Engineer: The target is a hydrogenase maturation protease from Gammaproteobacteria, possibly just one domain of it. The binder is a 64-residue minibinder.

Target: MAENLVIGIGDPLRGDDGVGVAVIDRLRRYPLPDVRLETHWGEGAGLMALWRGRQRVVLVDAMVSGTEPGTLRRFSPDALPSPGLFPYSTHRFGLAEALQLSAVLGELPADLLVVGIEGGCFDPGRALTPAVAEAVVTATDAILEWLSTAPRAVPRSASR

Starting binder: DDDEEEIEELVEEIAEEFKKASGVKVEPGKLVQDPKNPGYYIFTLMIYTDNGDPDEVTFKVKKR

A model of the two together, with the target as the first chain:
Amino acid sequence: MAENLVIGIGDPLRGDDGVGVAVIDRLRRYPLPDVRLETHWGEGAGLMALWRGRQRVVLVDAMVSGTEPGTLRRFSPDALPSPGLFPYSTHRFGLAEALQLSAVLGELPADLLVVGIEGGCFDPGRALTPAVAEAVVTATDAILEWLSTAPRAVPRSASR
Amino acid sequence: DDDEEEIEELVEEIAEEFKKASGVKVEPGKLVQDPKNPGYYIFTLMIYTDNGDPDEVTFKVKKR
């Protein structure tokens, strides 16, 4: 079983909602033998099932917060996303609520990175907007760095 | 009005999904329109774990 799970969330056929998938597509070009790469539509229960029992998880999704398109935000177990930040438009809850429920249940991955990328346009059939396309590169680099800094939870008092 | 009925139905569906995903007792709380952001609704779900005291998960949903 791969040590790391990276989930790119969204619909690649709906403009900037495809940013998480685009990050996964870019990551696939790197030699990442200890990394499982997944895409997911973003419904909350399905996401929880994917990360349950995993120690190291990265999540990438388009944000809707009203900031400038292409803006990156990082979230961790200490500061989970606000409700509604990652909307899911069907009869189900999305990423932000799934994270909170997992935290309440004590099922949140011990090492968690959430990368939110502000979307600008979600129209069907559109390519990523230029700012969001640039953010794919930035997000990928951040994820690669996070993956390479293995989270052995090195205690500072023990290491030197 | 029709939007409120749609949102109330969504609340019940989300509560059901929370129950299925968590395996614990879930009760919906109040549903209110966000006074600062027209078109958005805020509601809570009460999550009852083995610890006794419920936790609240807050949702902000958009009607369009």
């Amino acid at each position: 079983m791969a040590e790391n799970l990276v989930i790119g969330i969204g619909d690649p056929l709906r403009g900037d909602d495809g940013v998480g998938v685009a990050v996964i597509d870019r990551l696939r070009r790197y030699p990442l033998p200890d990394v499982r790469l997944e895409t997911h539509w973003g419904e909350g229960a399905g996401l929880m099932a994917l990360w349950r029992g995993r120690q190291r998880v990265v999540l990438v999704d388009a944000m809707v917060s009203g900031t400038e398109p292409g803006t990156l935000r990082r979230f961790s177990p200490d500061a989970l996303p606000s409700p509604g930040l990652f909307p899911y438009s069907t009869h189900r809850f999305g990423l932000a609520e799934a994270l909170q429920l997992s935290a309440v249940l004590g099922e949140l991955p011990a090492d968690l990175l959430v990368v939110g990328i502000e979307g600008g346009c979600f129209d069907p059939g559109r390519a990523l907007t230029p700012a969001v396309a640039e953010a794919v590169v930035t997000a990928t680099d951040a994820i690669l760095e996070w993956l390479s800094t293995a989270p052995r939870a090195v205690p500072r008092s023990a290491s030197r | 009005d029709d939007d409120e009925e749609e949102i109330e139905e969504l609340v019940e569906e989300i509560a059901e999904e929370f129950k299925k995903a968590s395996g614990v007792k879930v009760e919906p709380g109040k549903l209110v329109q966000d006074p600062k952001n027209p078109g958005y609704y805020i509601f809570t779900l009460m999550i009852y774990t083995d610890n006794g005291d419920p936790d609240e998960v807050t949702f902000k949903v958009k009607k369009r």

What does the site look like?

Analyst: It combines a loop, bearing target H91, R92 and F93, with helical surfaces that include A45, M48, E97, L101, V104 and L105. The binder faces it mainly with its first helix and third strand. All structures and binding changes here are computed predictions, not measurements.

Engineer: The first round is E13->T + S22->A + D55->L + V57->L. Binder E13 hydrogen-bonds to target H91, while S22 touches target L101 and L105, D55 meets V104, and V57 meets Q100. What happens?

Analyst: Predicted affinity is lower, so the starting design remains the parent, the best so far. The variant has no reliable placement, leaving the four effects inseparable.

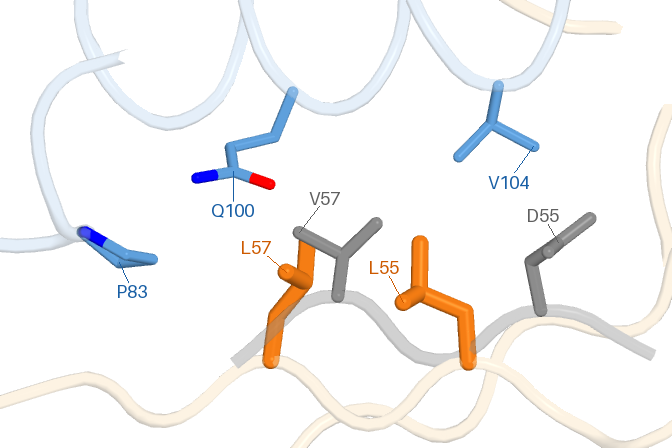
V57->L and D55->L near target P83, Q100 and V104, with old side chains gray, new ones orange and target residues blue. Each close-up shows one of several predicted models, with close polar atoms joined by dashes; the text goes by what most predictions agree on, which may be fewer bonds.

Engineer: What about E17->N + F18->Y? Both old residues touch target F93, and F18 also reaches E97 and L101.

Analyst: The pair ranks worse and is dropped. Its binding geometry is uncertain, though a tyrosine hydroxyl might be awkward to bury among greasy neighbors.

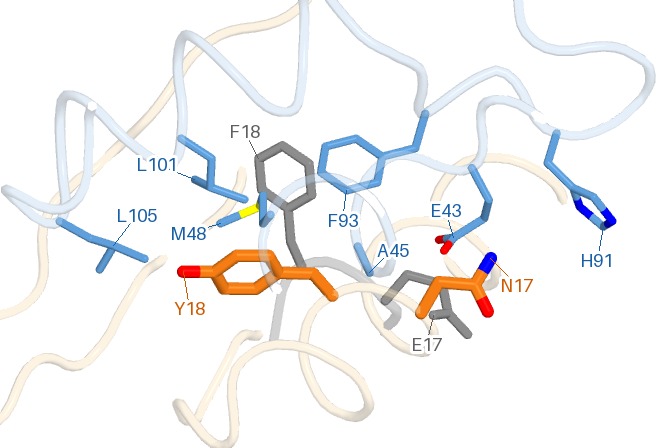
F18->Y and E17->N, with target residues including M48, F93 and L101.

Engineer: Next is V57->Q + K60->N, where the valine lies against target Q100 and the lysine against P83.

Analyst: This is expected to reduce affinity, and the parent stays. No dependable complex emerges. Both substitutions trade hydrocarbon surface for an amide, which may weaken packing.

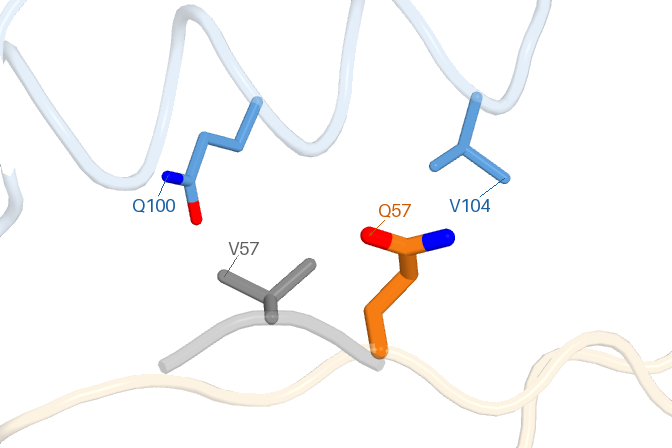
V57->Q beside target Q100 and V104.

Engineer: And F18->V + D55->K? F18 spans target F93, E97 and L101, and D55 rests on V104.

Analyst: Predicted affinity is far higher, making this the new parent. V18 keeps target F93 and L101 but leaves E97. K55 still meets V104, and binder V57 now does too. A smaller residue at 18 may let the surfaces settle together, and lysine's long hydrocarbon stem may suit V104 better than a carboxylate. Either could be responsible.

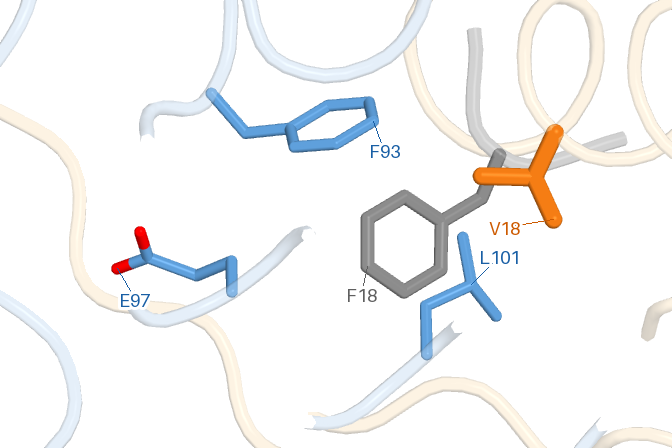
F18->V with target F93, E97 and L101.

Engineer: Then comes S22->G + I47->L. S22 touches target L105, and I47 covers L101 and V104.

Analyst: It scores below the parent and is set aside. G22 loses its contact, and L47 keeps only target V104. The binder repositions, gaining some contacts but breaking the salt bridge from its E17 to target R92. Glycine may loosen the helix, or leucine's different branching may fit less well.

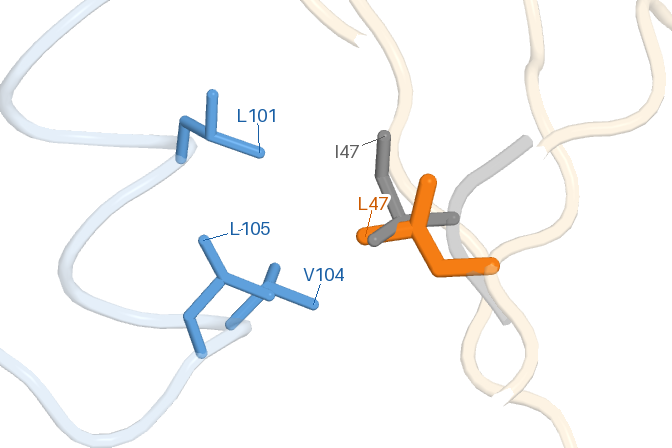
I47->L with target L101, V104 and L105.

Engineer: How does L10->K + I47->L + F59->S + R64->Y fare? L10 touches target H91, I47 meets L101 and V104, and F59 meets F93 and E97. R64 lies along target T90 and H91, hydrogen-bonding to the histidine.

Analyst: It ranks far worse and is discarded. The binder cannot be placed with confidence. Replacing two hydrophobic contacts with polar residues is a plausible cost, but no single substitution can be blamed.

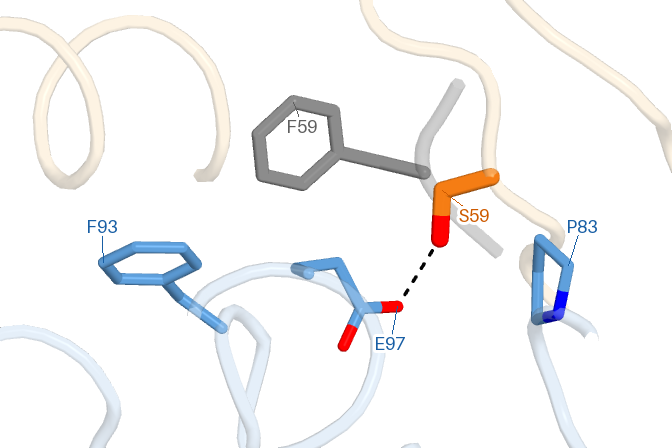
F59->S near target P83, F93 and E97.

Engineer: Take I47->F + F59->R, again replacing the contacts with target L101 and V104, and with F93 and E97.

Analyst: The pair is expected to hurt binding badly, so the parent stands. Arginine could in principle pair with target E97, but no trustworthy structure supports that. Charge beside target F93, or a bulky ring at binder position 47, may be hard to accommodate.

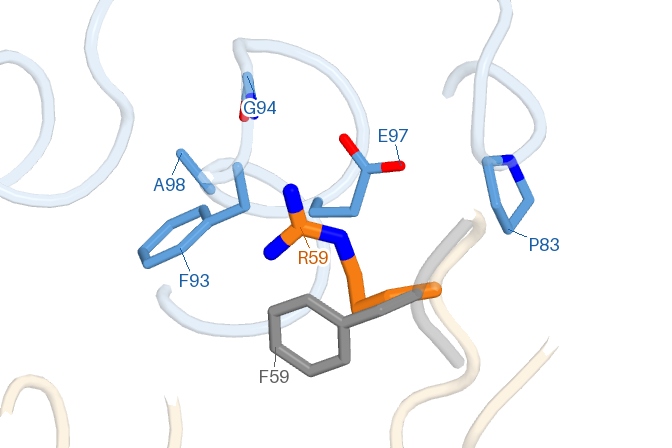
F59->R overlaid on the parent's structure, near target F93, E97 and A98.

Engineer: Now I7->M + A21->L + F59->L + V61->L. I7 and V61 have no consistent target partners, A21 grazes target R52, and F59 meets F93 and E97.

Analyst: This set is expected to enhance affinity, and all four carry forward. L21 reaches target A45 and M48, and its backbone hydrogen-bonds to R52. L59 keeps both partners, L61 reaches F93, and M7 still has none. Binder E17 gains target A45 and K62 gains P87, while V24 loses L105. Broader hydrophobic coverage probably helps, though the credit belongs to the group.

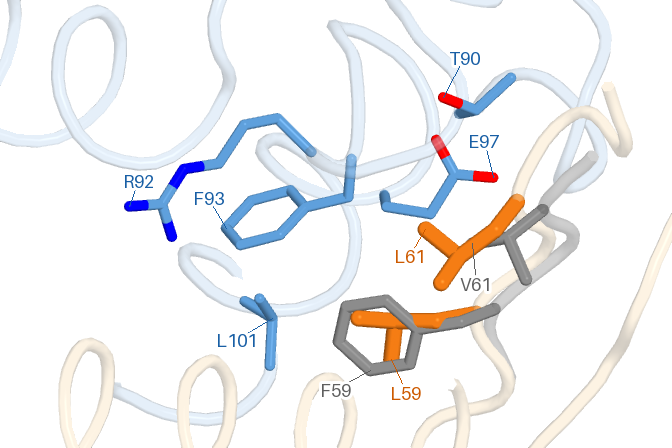
F59->L and V61->L with target T90, R92, F93, E97 and L101.

Engineer: What does R64->Q do alone? That terminal arginine leans on target T90.

Analyst: It scores above the parent and replaces it. Q64 only brushes target T90, while binder L61 gains R92. Removing a positive charge near that target arginine may let the strand settle closer.

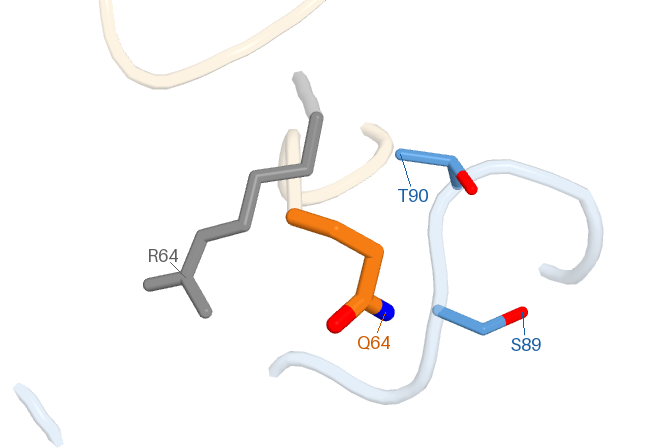
R64->Q beside target S89 and T90.

Engineer: And V57->L by itself? The valine now touches target Q100, L101 and V104.

Analyst: Predicted affinity is much lower, so valine stays. Leucine keeps target Q100 and L101 but loses V104. Binder E17, T58 and L59 also lose target A45, P83 and F93, respectively. Valine's compact, beta-branched shape suits strands, and a longer side chain may disturb the fit well beyond its own position.

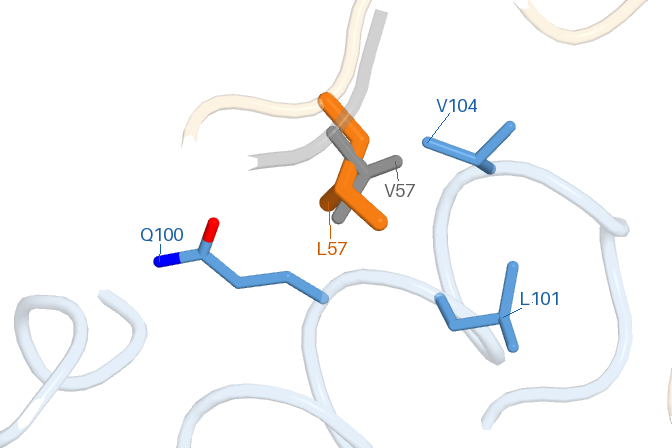
V57->L with target Q100, L101 and V104.

Engineer: What about V26->I, in the first strand, with no regular target contact?

Analyst: It ranks far worse and is not kept. I26 makes no lasting contact either, yet the binder sits differently. Its L10 moves from target H91 to R92, I47 gains L105, and the E17 salt bridge and T58 contact disappear. The extra carbon may alter the binder's own packing, but the contacts cannot establish that.

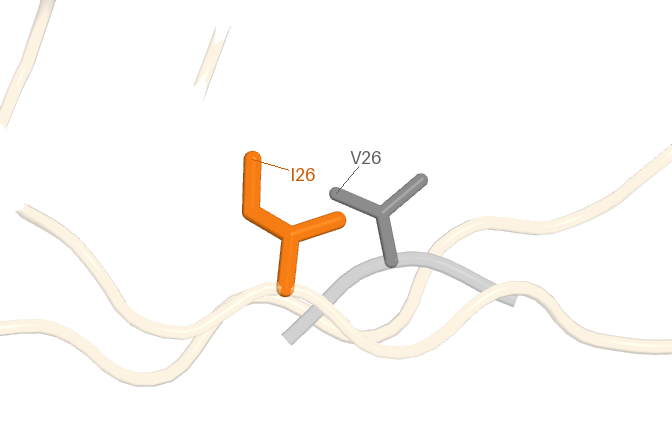
V26->I, with no target residue close enough to be drawn.

Engineer: Next is T49->M, at a loop residue that skims target V104 and L105.

Analyst: Predicted affinity is essentially unchanged, and the parent is retained. M49 rests against target L105, and binder E13 gains a salt bridge to R92. Added contacts evidently need not improve the prediction.

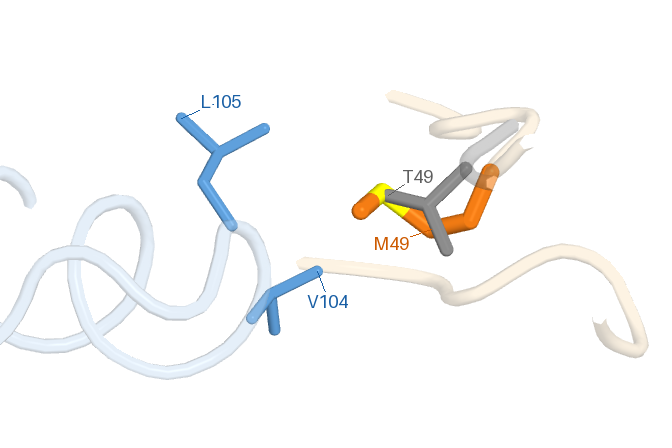
T49->M beside target V104 and L105.

Engineer: How about I14->Q + V57->L? I14 lies against target F93, and V57 against Q100, L101 and V104.

Analyst: It scores far below the parent and is dropped. Q14 only grazes target R92 and F93, and L57 again misses V104. The binder shifts, separating its L10 from target H91 and its E17 from A45 and R92. V57->L was costly alone, so this says little about glutamine.

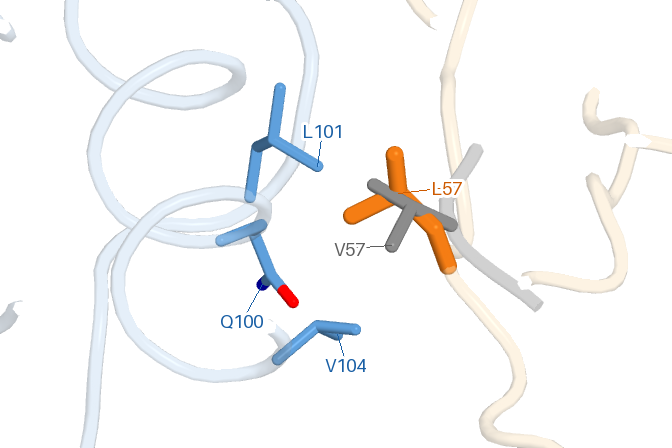
V57->L alongside target Q100, L101 and V104.

Engineer: And I14->Q + V26->I, changing that F93 contact and the valine away from the interface?

Analyst: This is expected to reduce affinity sharply, and neither is kept. The binding arrangement is unresolved. V26->I could account for the loss by itself, so glutamine's effect remains unclear.

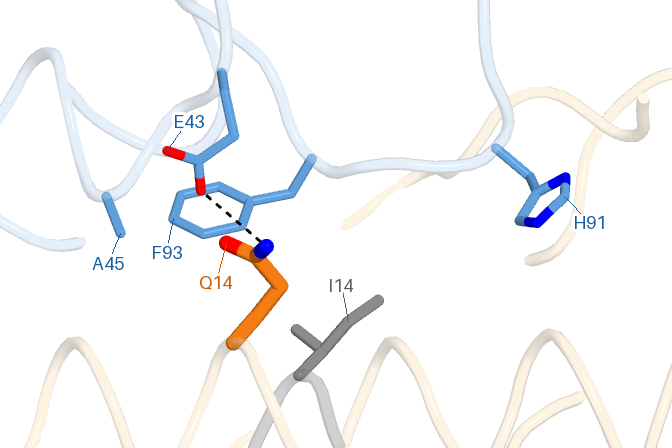
I14->Q near target E43, A45, H91 and F93.

Engineer: Then L10->A + I14->Q, one helical turn apart. L10 touches target H91, and I14 touches F93.

Analyst: Predicted affinity is higher, and this becomes the parent. A10 still meets target H91. Q14 lies against R92 and F93 and hydrogen-bonds to the backbone of H91 and F93. Binder E6 gains a hydrogen bond to target H91 and L45 reaches L101, while V18 loses L101 and T58 loses P83. Alanine may make room for the loop to approach glutamine's amide, though neither substitution appears alone.

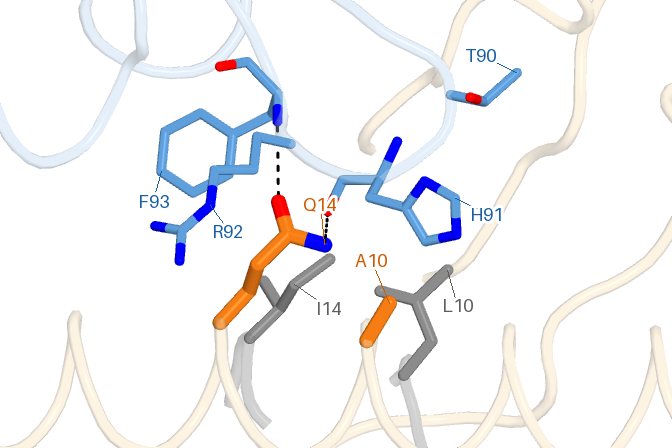
I14->Q and L10->A with target T90, H91, R92 and F93.

Engineer: What does V26->I do in this parent, where valine is still outside the interface?

Analyst: It is again expected to hurt binding greatly, so valine remains. There is no credible docked structure to explain it, but the repeat suggests an indirect role in the binder's shape.

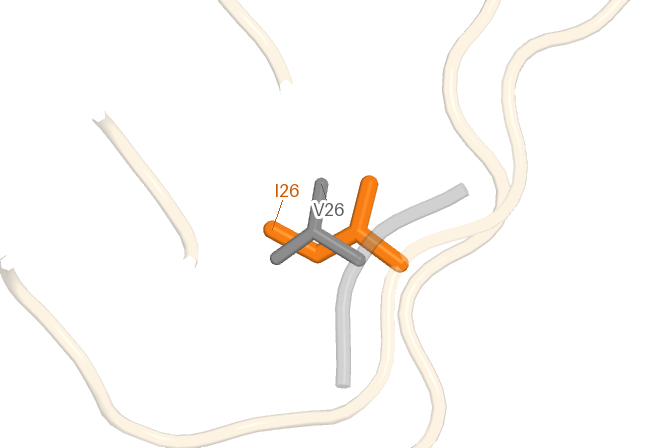
V26->I, with no target residue within drawing range.

Engineer: And S22->T, where the serine touches target L105?

Analyst: It ranks far worse and is rejected, with no reliable geometry to inspect. Threonine's added methyl may crowd this spot or strain the helix. Alanine and glycine also appear in lower-ranked variants, though with other substitutions, so serine's particular size and hydroxyl may both matter.

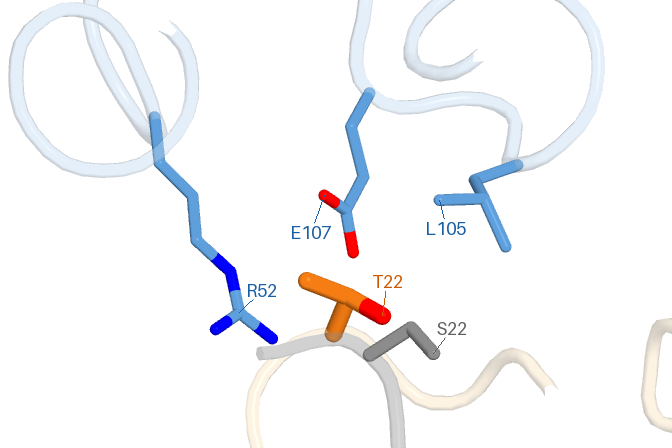
S22->T overlaid on the parent's structure, near target R52, L105 and E107.

Engineer: Which design comes out best overall?

Analyst: The one from the L10->A + I14->Q round. It carries I7->M + L10->A + I14->Q + F18->V + A21->L + D55->K + F59->L + V61->L + R64->Q. Its predicted affinity is far above the start's, and its modelled interface is confident.

Final binder: DDDEEEMEEAVEEQAEEVKKLSGVKVEPGKLVQDPKNPGYYIFTLMIYTDNGDPKEVTLKLKKQ

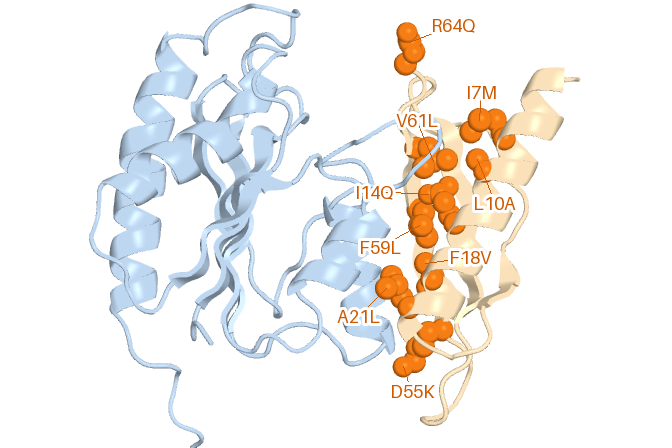
The whole final complex, with the target pale blue, the binder pale orange and side chains that differ from the start as orange spheres.

Engineer: So what does this target want from a binder?

Analyst: The predictions favor moderately sized aliphatic side chains on its hydrophobic patches. Binder V18, L59 and L61 surround target F93, and L21 covers A45, M48 and A49. Binder L45, I47 and V57 meet target L101, with the latter two and K55's stem against V104.

Along the target's loop, they favor polar partners. Binder Q14, with small A10 nearby, hydrogen-bonds to the backbone, E6 bonds to H91, and E17 pairs with R92 despite a nearby like charge at target E43. Binder K62 forms backbone hydrogen bonds with target S89 and T90, and glutamine is preferred to arginine at binder position 64.

They disfavor even one extra carbon at binder S22, V26 or V57. Replacing I47 or putting a polar residue at 59 also looks unfavorable, though that evidence comes only from combined substitutions.